The starting design is a 75-residue minibinder modelled against a bacterial L-fuculose 1-phosphate aldolase, which it meets mainly through its first and third helices. All structures and outcomes described here are computed predictions that have not been tested experimentally.

Target sequence: MSTAAELLAAARQLEALGLNQGTAGNLSVRSGDGLWITPSALPLEGLAPEDMVYLGLDGRSQGRHRPSSEWRFHRDILAARPEVGAVVHSHAPYATTLACQRRPVPAFHYMVALAGGHDIRCSDYATFGTQALSEATLRALEGRRACLLANHGMIALGADLPAALDLAREVEYLCRLYHQTLQTGRPRLLDREEMDRVQVRFQDYRRH

Starting design: DRKLEAFFALMAAGDALYELRLLPPRDPRFRAAERRLRRAKREYARVVPPGEARVERLDRVLRRGIREERAAARR

Modelled complex:
């Protein structure tokens, strides 16, 4: 299966998992000195791998369509983070609910460590499709594999498309749990030392 | 932090040069954008050593794109 075909399949899976509404979400995957990225504002029905867009680090695109309006943060994440092979952006409901409050997800649950740290940050606000949003995004992702985008949605990173999709699903689940926790009272937080222990245990668990 | 700010300056300098790609090579604005990119590359390499290879890839991709755009404009 080509990289473009894998990207299209991942985009369809994002929708099937209930993590996307309409044409809002977008995905990218590292390829050569650039990336494959989903096209702007097209429904997935009837698309073929040839409808995916190749984007160089210089911002030049190749293909039938314009790249996602968010191509700047996709390019900049992959250029800045060599360990990242795929980026998922979603307007998933619970992540977006917290993002519209500009609320980070603290260490209310040990699985927050799946996002690479002791919390999931929410970026500063910037207009969609801008360089300013890309910069806010990279700041929120520093030392992390996921973040929320103020008044917008969420981002999940992975070494490949399956890993990025898995993290996107886990982030949405955590956001749902945190939202529900806030409705019942003040969350009881794990301290930094415990979150560090959890990260070590996840590394050991994943080696199995 | 300094690594991210150096990265942003590098990407902005590359974008600025690309935006001026159809100007004559001797145009003062194009030359100023080239100097800006050179400075950003040096700062990035100083702050983020593994990024030197990435800077060279960005430079190659950018210069190839400018050559191709100029060739297309002459047709």
């Amino acid at each position: 299966m080509s990289t473009a075909a894998e990207l299209l399949a991942a985009a369809r899976q994002l929708e099937a998992l209930g993590l996307n509404q309409g044409t809002a979400g977008n995905l990218s995957v590292r390829s050569g000195d650039g990336l494959w990225i989903t096209p702007s504002a097209l429904p997935l029905e009837g698309l073929a791998p040839e409808d995916m867009v190749y984007l160089g680090l210089d911002g030049r695109s190749q293909g039938r369509h314009r790249p996602s309006s968010e191509w700047r943060f996709h390019r900049d994440i992959l250029a800045a983070r060599p360990e990242v092979g795929a980026v998922v952006h979603s307007h998933a409901p619970y992540a977006t609910t917290l993002a519209c409050q500009r609320r980070p997800v603290p260490a209310f649950h040990y699985m927050v460590a799946l996002a690479g740290g002791h919390d999931i940050r929410c970026s500063d606000y910037a207009t969609f499709g801008t360089q300013a949003l890309s910069e806010a995004t990279l700041r929120a992702l520093e030392g992390r594999r996921a973040c929320l985008l103020a008044n917008h949605g969420m981002i999940a990173l992975g070494a490949d498309l399956p890993a990025a999709l898995d993290l996107a699903r886990e982030v949405e689940y955590l956001c749902r749990l945190y939202h529900q926790t806030l409705q019942t009272g003040r969350p009881r937080l794990l301290d930094r030392e415990e979150m560090d222990r959890v990260q070590v245990r996840f590394q050991d668990y994943r080696r199995h | 932090d300094r690594k991210l700010e150096a990265f942003f300056a590098l990407m902005a300098a590359g974008d600025a040069l690309y935006e001026l790609r159809l100007l004559p090579p001797r145009d003062p604005r194009f030359r100023a954008a080239e100097r800006r990119l050179r400075r950003a590359k040096r700062e990035y390499a100083r702050v983020v050593p593994p990024g030197e290879a990435r800077v060279e890839r960005l430079d190659r991709v950018l210069r190839r794109g400018i050559r191709e755009e100029r060739a297309a404009a002459r047709r």

On binder helix 1, L4, F7 and F8 gather around target L138, while E5 and D15 form salt bridges with target R139 and R75, respectively. Binder Y18 rests against target R60. Helix 3 runs past target P82, D33, L57 and D58, and its E68 and E69 pair with target R60. Each design below is built on, and compared with, the best one so far, called the reference.

## Design 1: F7W/Y18R

Against the target, the F7W/Y18R variant is predicted to perform far worse than the starting design. In the reference, binder F7 sits among target D76, A79, A80 and L138, and binder Y18 lies against target R60. The variant cannot be placed reliably. Tryptophan may be too bulky for its site, or arginine may be repelled by target R60, but the effects cannot be separated.

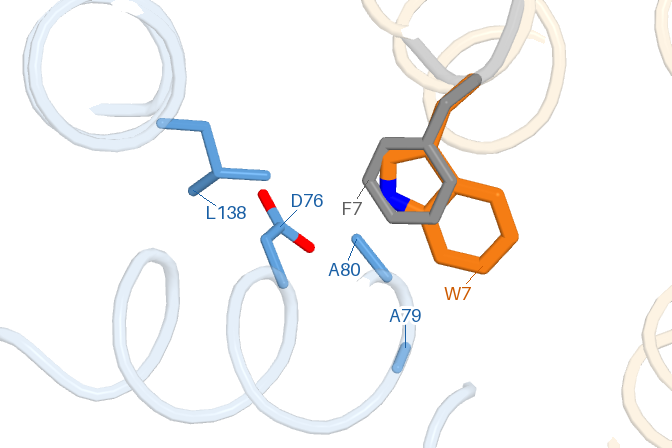
Close-up of F7W, with the old side chain in gray, the new one in orange and target D76, A79, A80 and L138 in blue. Here and below, any dashes link polar atoms that lie close in one sampled model; the text counts only contacts that most of the models share.

## Design 2: F7R

In our computational screen, F7R is predicted to weaken binding severely. The replacement removes the ring that contacts target D76, A79, A80 and L138, and no dependable binding mode emerges. Although target D76 is acidic, the rest of this patch is nonpolar and probably accommodates a long, charged side chain poorly.

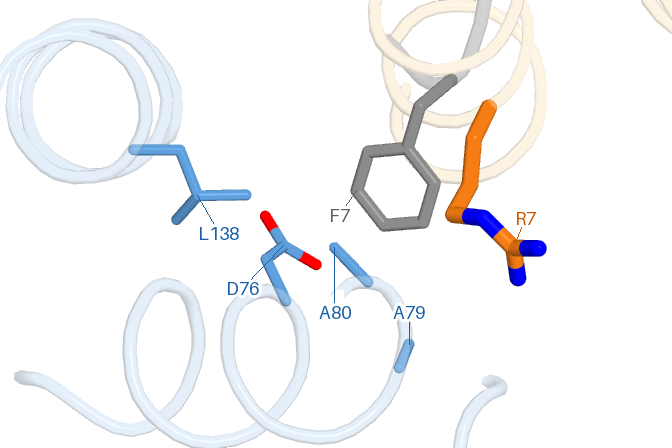
F7R beside target D76, A79, A80 and L138.

## Design 3: A12R

Binding is next evaluated for A12R, which is predicted to help. Binder A12, on helix 1, has no persistent contact with the target, whereas arginine reaches target Q131 and forms a salt bridge with target E135. Binder L62 also comes against target D58. The benefit plausibly comes from placing a positive charge within reach of an acidic partner. A12R is carried forward.

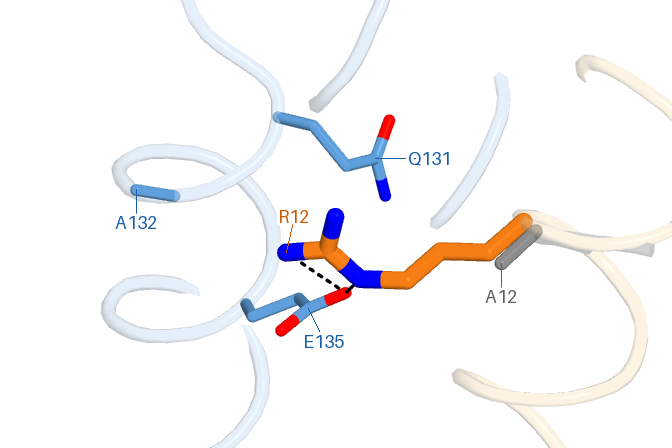
A12R with target Q131, A132 and E135.

## Design 4: F8Y/E68A

The predicted affinity of the F8Y/E68A variant decreases sharply. Binder F8 lies against target E135, L138 and R139. Tyrosine adds hydrogen bonds to target D76 and S134 but leaves R139, while alanine at binder position 68 gives up the salt bridge to target R60. Elsewhere, binder E5 loses its bridge to target R139 and binder R12 leaves target Q131, although binder R64 pairs with target D33. The new polar contacts apparently fail to offset these losses.

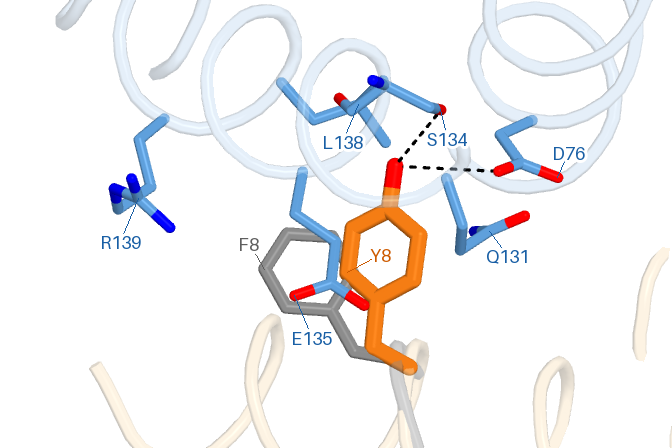
F8Y among target D76, S134, E135, L138 and R139.

## Design 5: Y18F

The Y18F variant is predicted to outperform the reference. Tyrosine at this helix 1 position contacts target R60, and phenylalanine keeps that contact while extending it to target D58. Removing the hydroxyl may let the ring settle more closely without burying a polar group. Y18F joins A12R in the reference.

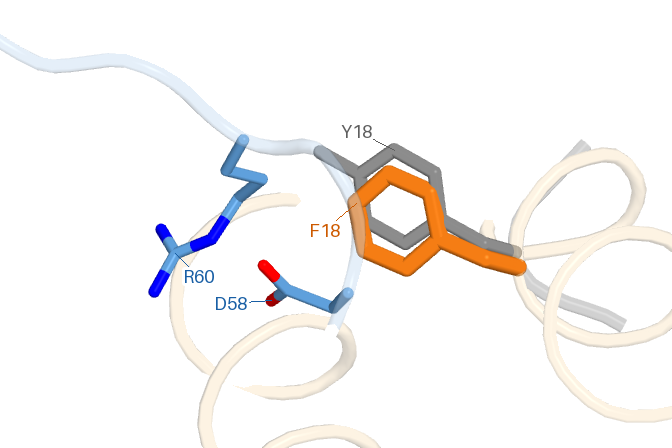
Y18F next to target D58 and R60.

## Design 6: R54E/E69Y

The screen predicts that R54E/E69Y, both on helix 3, greatly weakens binding. Binder position 54 still touches target P82 after the charge reversal, but Y69 only grazes target R60, where E69 forms a salt bridge. Binder L58, V61 and E68 lose packing against target L57, D58 and R60, respectively, while binder R64 gains a bridge to target D33. Helix 3 thus appears less well seated, and either replacement could contribute.

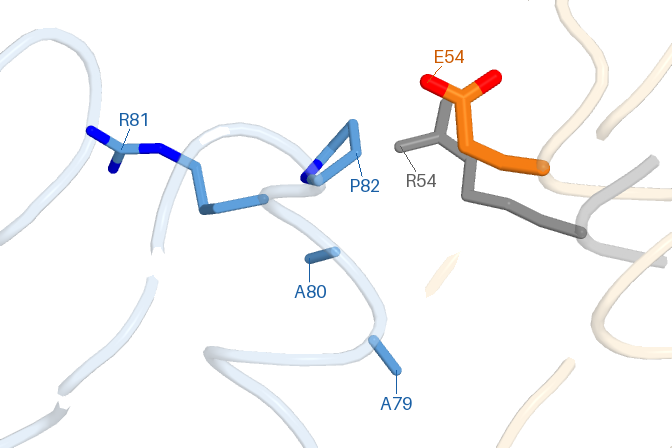
R54E near target A79, A80, R81 and P82.

## Design 7: E69L

When evaluated, E69L hurts modelled binding. Binder E69 both rests against target R60 and pairs with its charge, whereas leucine scarcely reaches it. Neighbouring binder E68 also loses its packing against that arginine. This single replacement suggests that the negative charge at position 69 helps to hold this end of helix 3 in place.

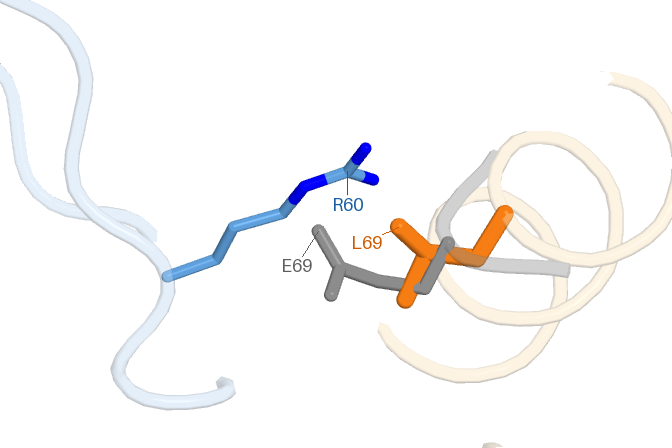
E69L opposite target R60.

## Design 8: F7R/F8L

Computed affinity falls steeply for the F7R/F8L variant. In the reference, these adjacent binder rings cover a surface running from target D76, A79 and A80 to E135, L138 and R139. With both replaced, the binder has no trustworthy placement. F7R alone has a similar effect in design 2, so this result says little about F8L.

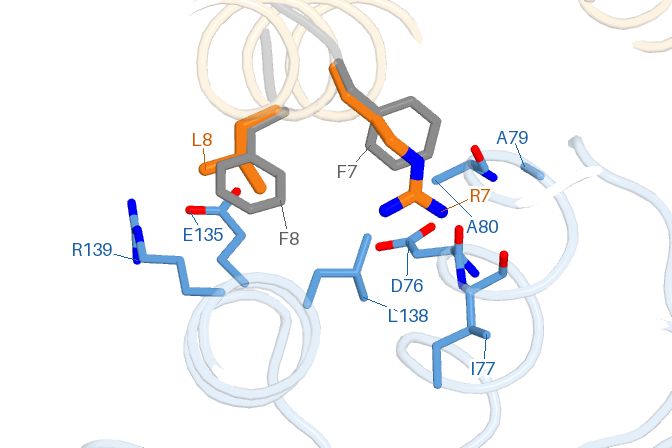
F7R/F8L laid onto the earlier design's pose, with target D76, A79, A80, E135, L138 and R139.

## Design 9: F8L/E69Q

Against the target, F8L/E69Q is expected to perform much worse than the reference. Binder L8 retains contact with target E135 and L138 but, unlike phenylalanine, misses R139. Binder Q69 resembles glutamate in shape but lacks the charge for a salt bridge, and it hardly meets target R60. Binder R12 gains packing against target E135. The smaller side chain and the lost charge may both matter, although their shares are unknown.

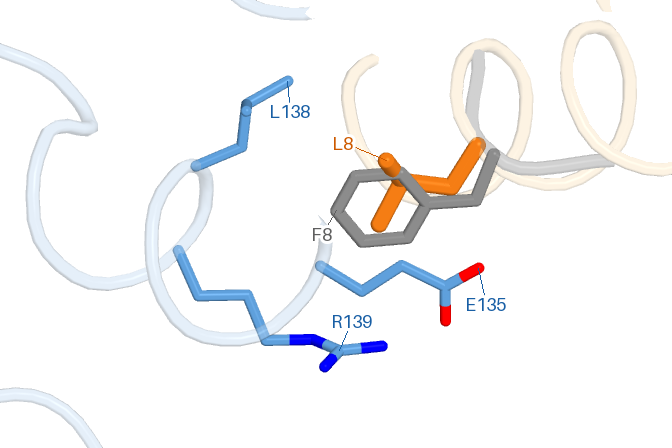
F8L against target E135, L138 and R139.

## Design 10: E68L

In the screen, E68L is predicted to leave binding essentially unchanged. Leucine forfeits the salt bridge to target R60 but continues to lie against its side chain. Comparison with E69L suggests that charge matters less at binder position 68, where nonpolar contact may suffice. The reference keeps E68.

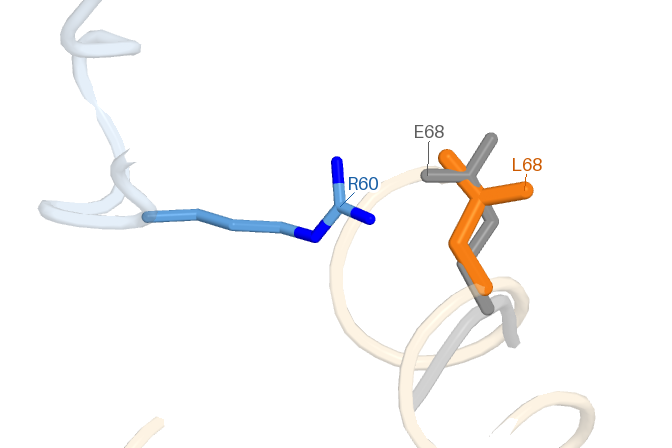
E68L alongside target R60.

## Design 11: D1R/F7H

Binding is evaluated for D1R/F7H, which is predicted to impair it. Binder R1 removes the like-charge approach of D1 to target E142 but makes little contact itself. Binder H7 stays against target A79 and A80 and hydrogen-bonds to the backbone of target D76, yet loses the contact that F7 makes with target L138. A smaller, more polar ring probably suits this patch less well, although D1R is not tested separately.

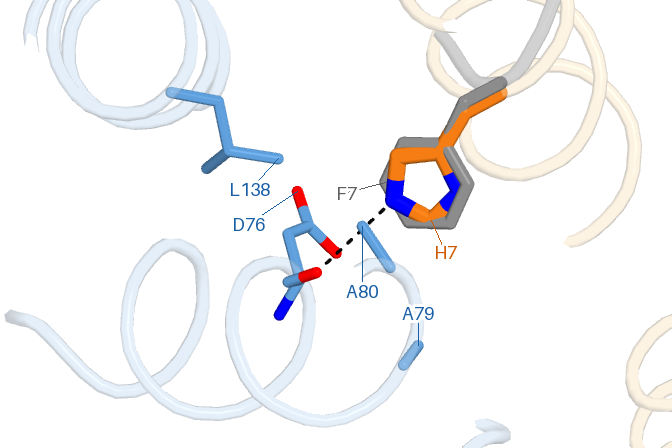
F7H with target D76, A79, A80 and L138.

## Design 12: F18I

The modelled affinity of the F18I variant decreases. Binder F18 spans target D58 and R60, whereas isoleucine reaches only D58. Binder E68 also loses packing against target R60, although the backbone of binder G65 gains a hydrogen bond to it. A flat aromatic ring is likely a better partner for this arginine than a short, branched side chain.

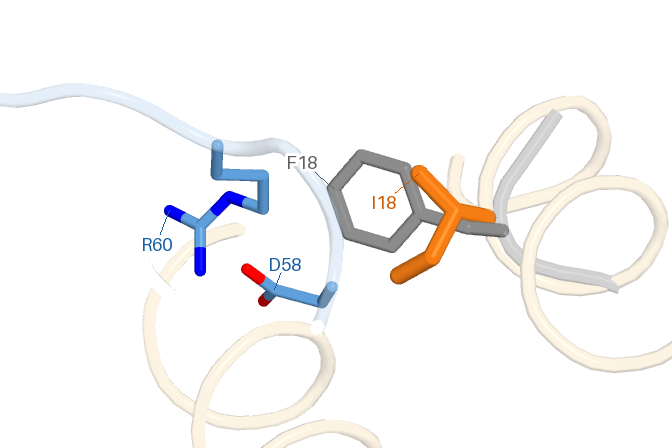
F18I beside target D58 and R60.

## Design 13: D1H

The D1H variant is predicted to perform about on par with the reference. At the binder's N terminus, histidine removes the negative side chain near target E142, and a backbone hydrogen bond to that residue forms. These changes look favorable, so the contacts do not explain the lack of benefit. D1H is not retained.

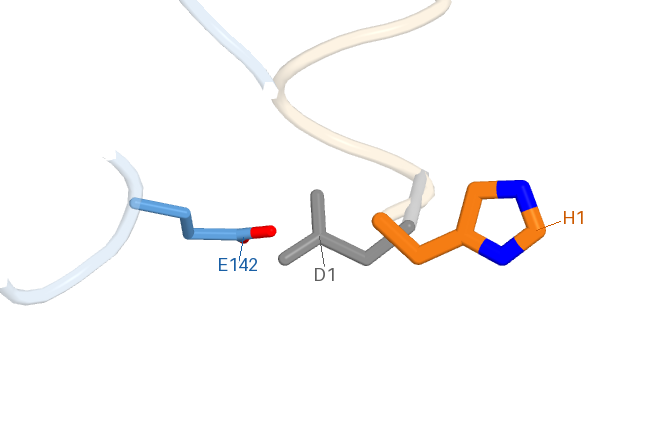
D1H near target E142.

## Design 14: D1S/R54L

Our screen predicts that D1S/R54L strengthens binding. Binder S1 hydrogen-bonds to target E142 in place of a like-charge approach. On helix 3, L54 gives up the contact of R54 with target P82 and only brushes target L57 and A79. Binder R57 loses its salt bridge to target D33, and binder E68 its packing against target R60. Relief of repulsion may contribute, but D1H offers that too without a gain, and neither replacement can be credited alone. Both are carried forward.

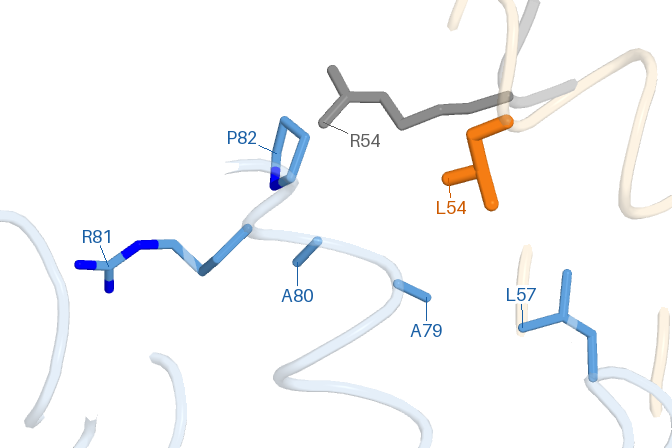
R54L among target L57, A79, A80, R81 and P82.

## Design 15: G65K

On evaluation, G65K hurts predicted binding. Binder G65, on helix 3, lies at the edge of contact with target D58 and R60. Lysine comes against target R60, while binder E68 loses its salt bridge and binder E69 its packing there. Binder R21 now sits close to the same positive charge, and binder L58 leaves target L57. Added bulk and positive charge probably disturb the arrangement around target R60.

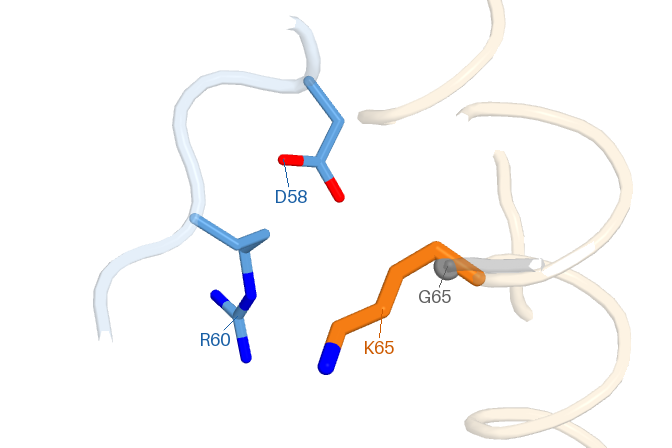
G65K facing target D58 and R60.

## Design 16: F7A

The expected affinity of the F7A variant drops. Alanine makes no lasting contact with the target, leaving the patch formed by target D76, A79, A80 and L138 without its ring. Elsewhere, binder V61 meets target D33, and binder R64 approaches the like-charged target R60. Lost nonpolar packing is the likeliest cause, and F7 is kept.

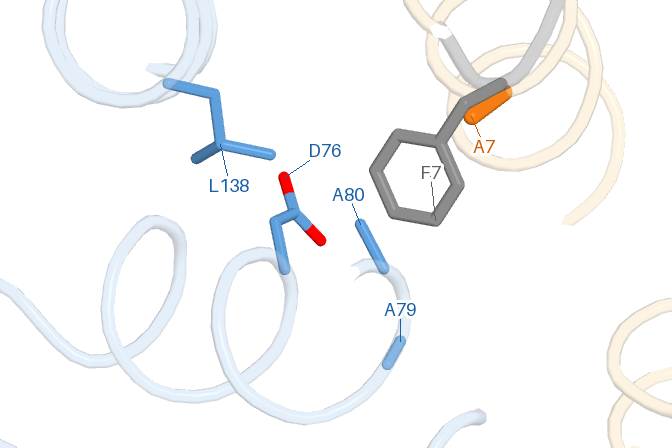
F7A at target D76, A79, A80 and L138.

## Overall design and interface preferences

The best design of the series carries D1S/A12R/Y18F/R54L. It is predicted to bind far better than the starting design, and its interface is modelled with confidence.

Final design: SRKLEAFFALMRAGDALFELRLLPPRDPRFRAAERRLRRAKREYARVVPPGEALVERLDRVLRRGIREERAAARR

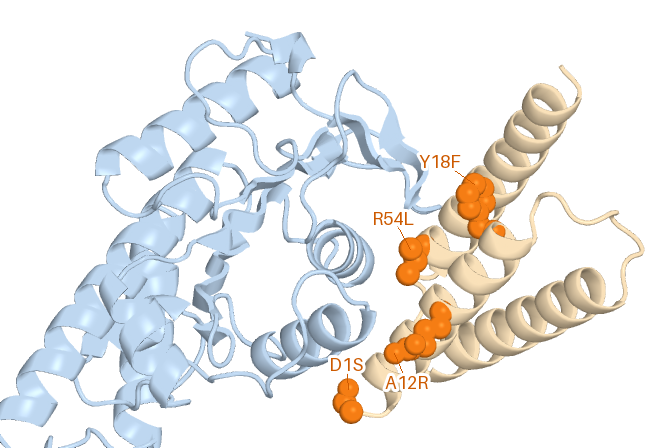
The whole final complex, with the target in pale blue, the binder in pale orange and the side chains that differ from the start as orange spheres.

The predictions favor a nonpolar core on binder helix 1, with L4, F7 and F8 surrounding target L138. Phenylalanine is preferred at position 7, where every design with another residue fares worse. It also appears preferable at position 8, although that position is changed only in combination. Around this core, the favored design matches the target's charges: binder R12 pairs with target E135, while binder E5 and D15, neither of them varied, pair with target R139 and R75.

Around target R60, the predictions favor phenylalanine at binder position 18, glutamate at 69 and glycine over lysine at 65, while position 68 accepts either glutamate or leucine. Binder S1 and L54 are supported only as a pair. The changes to avoid are charged or much smaller side chains at binder position 7, loss of the ring at 18 or the acid at 69, and added bulky, positive residues beside target R60.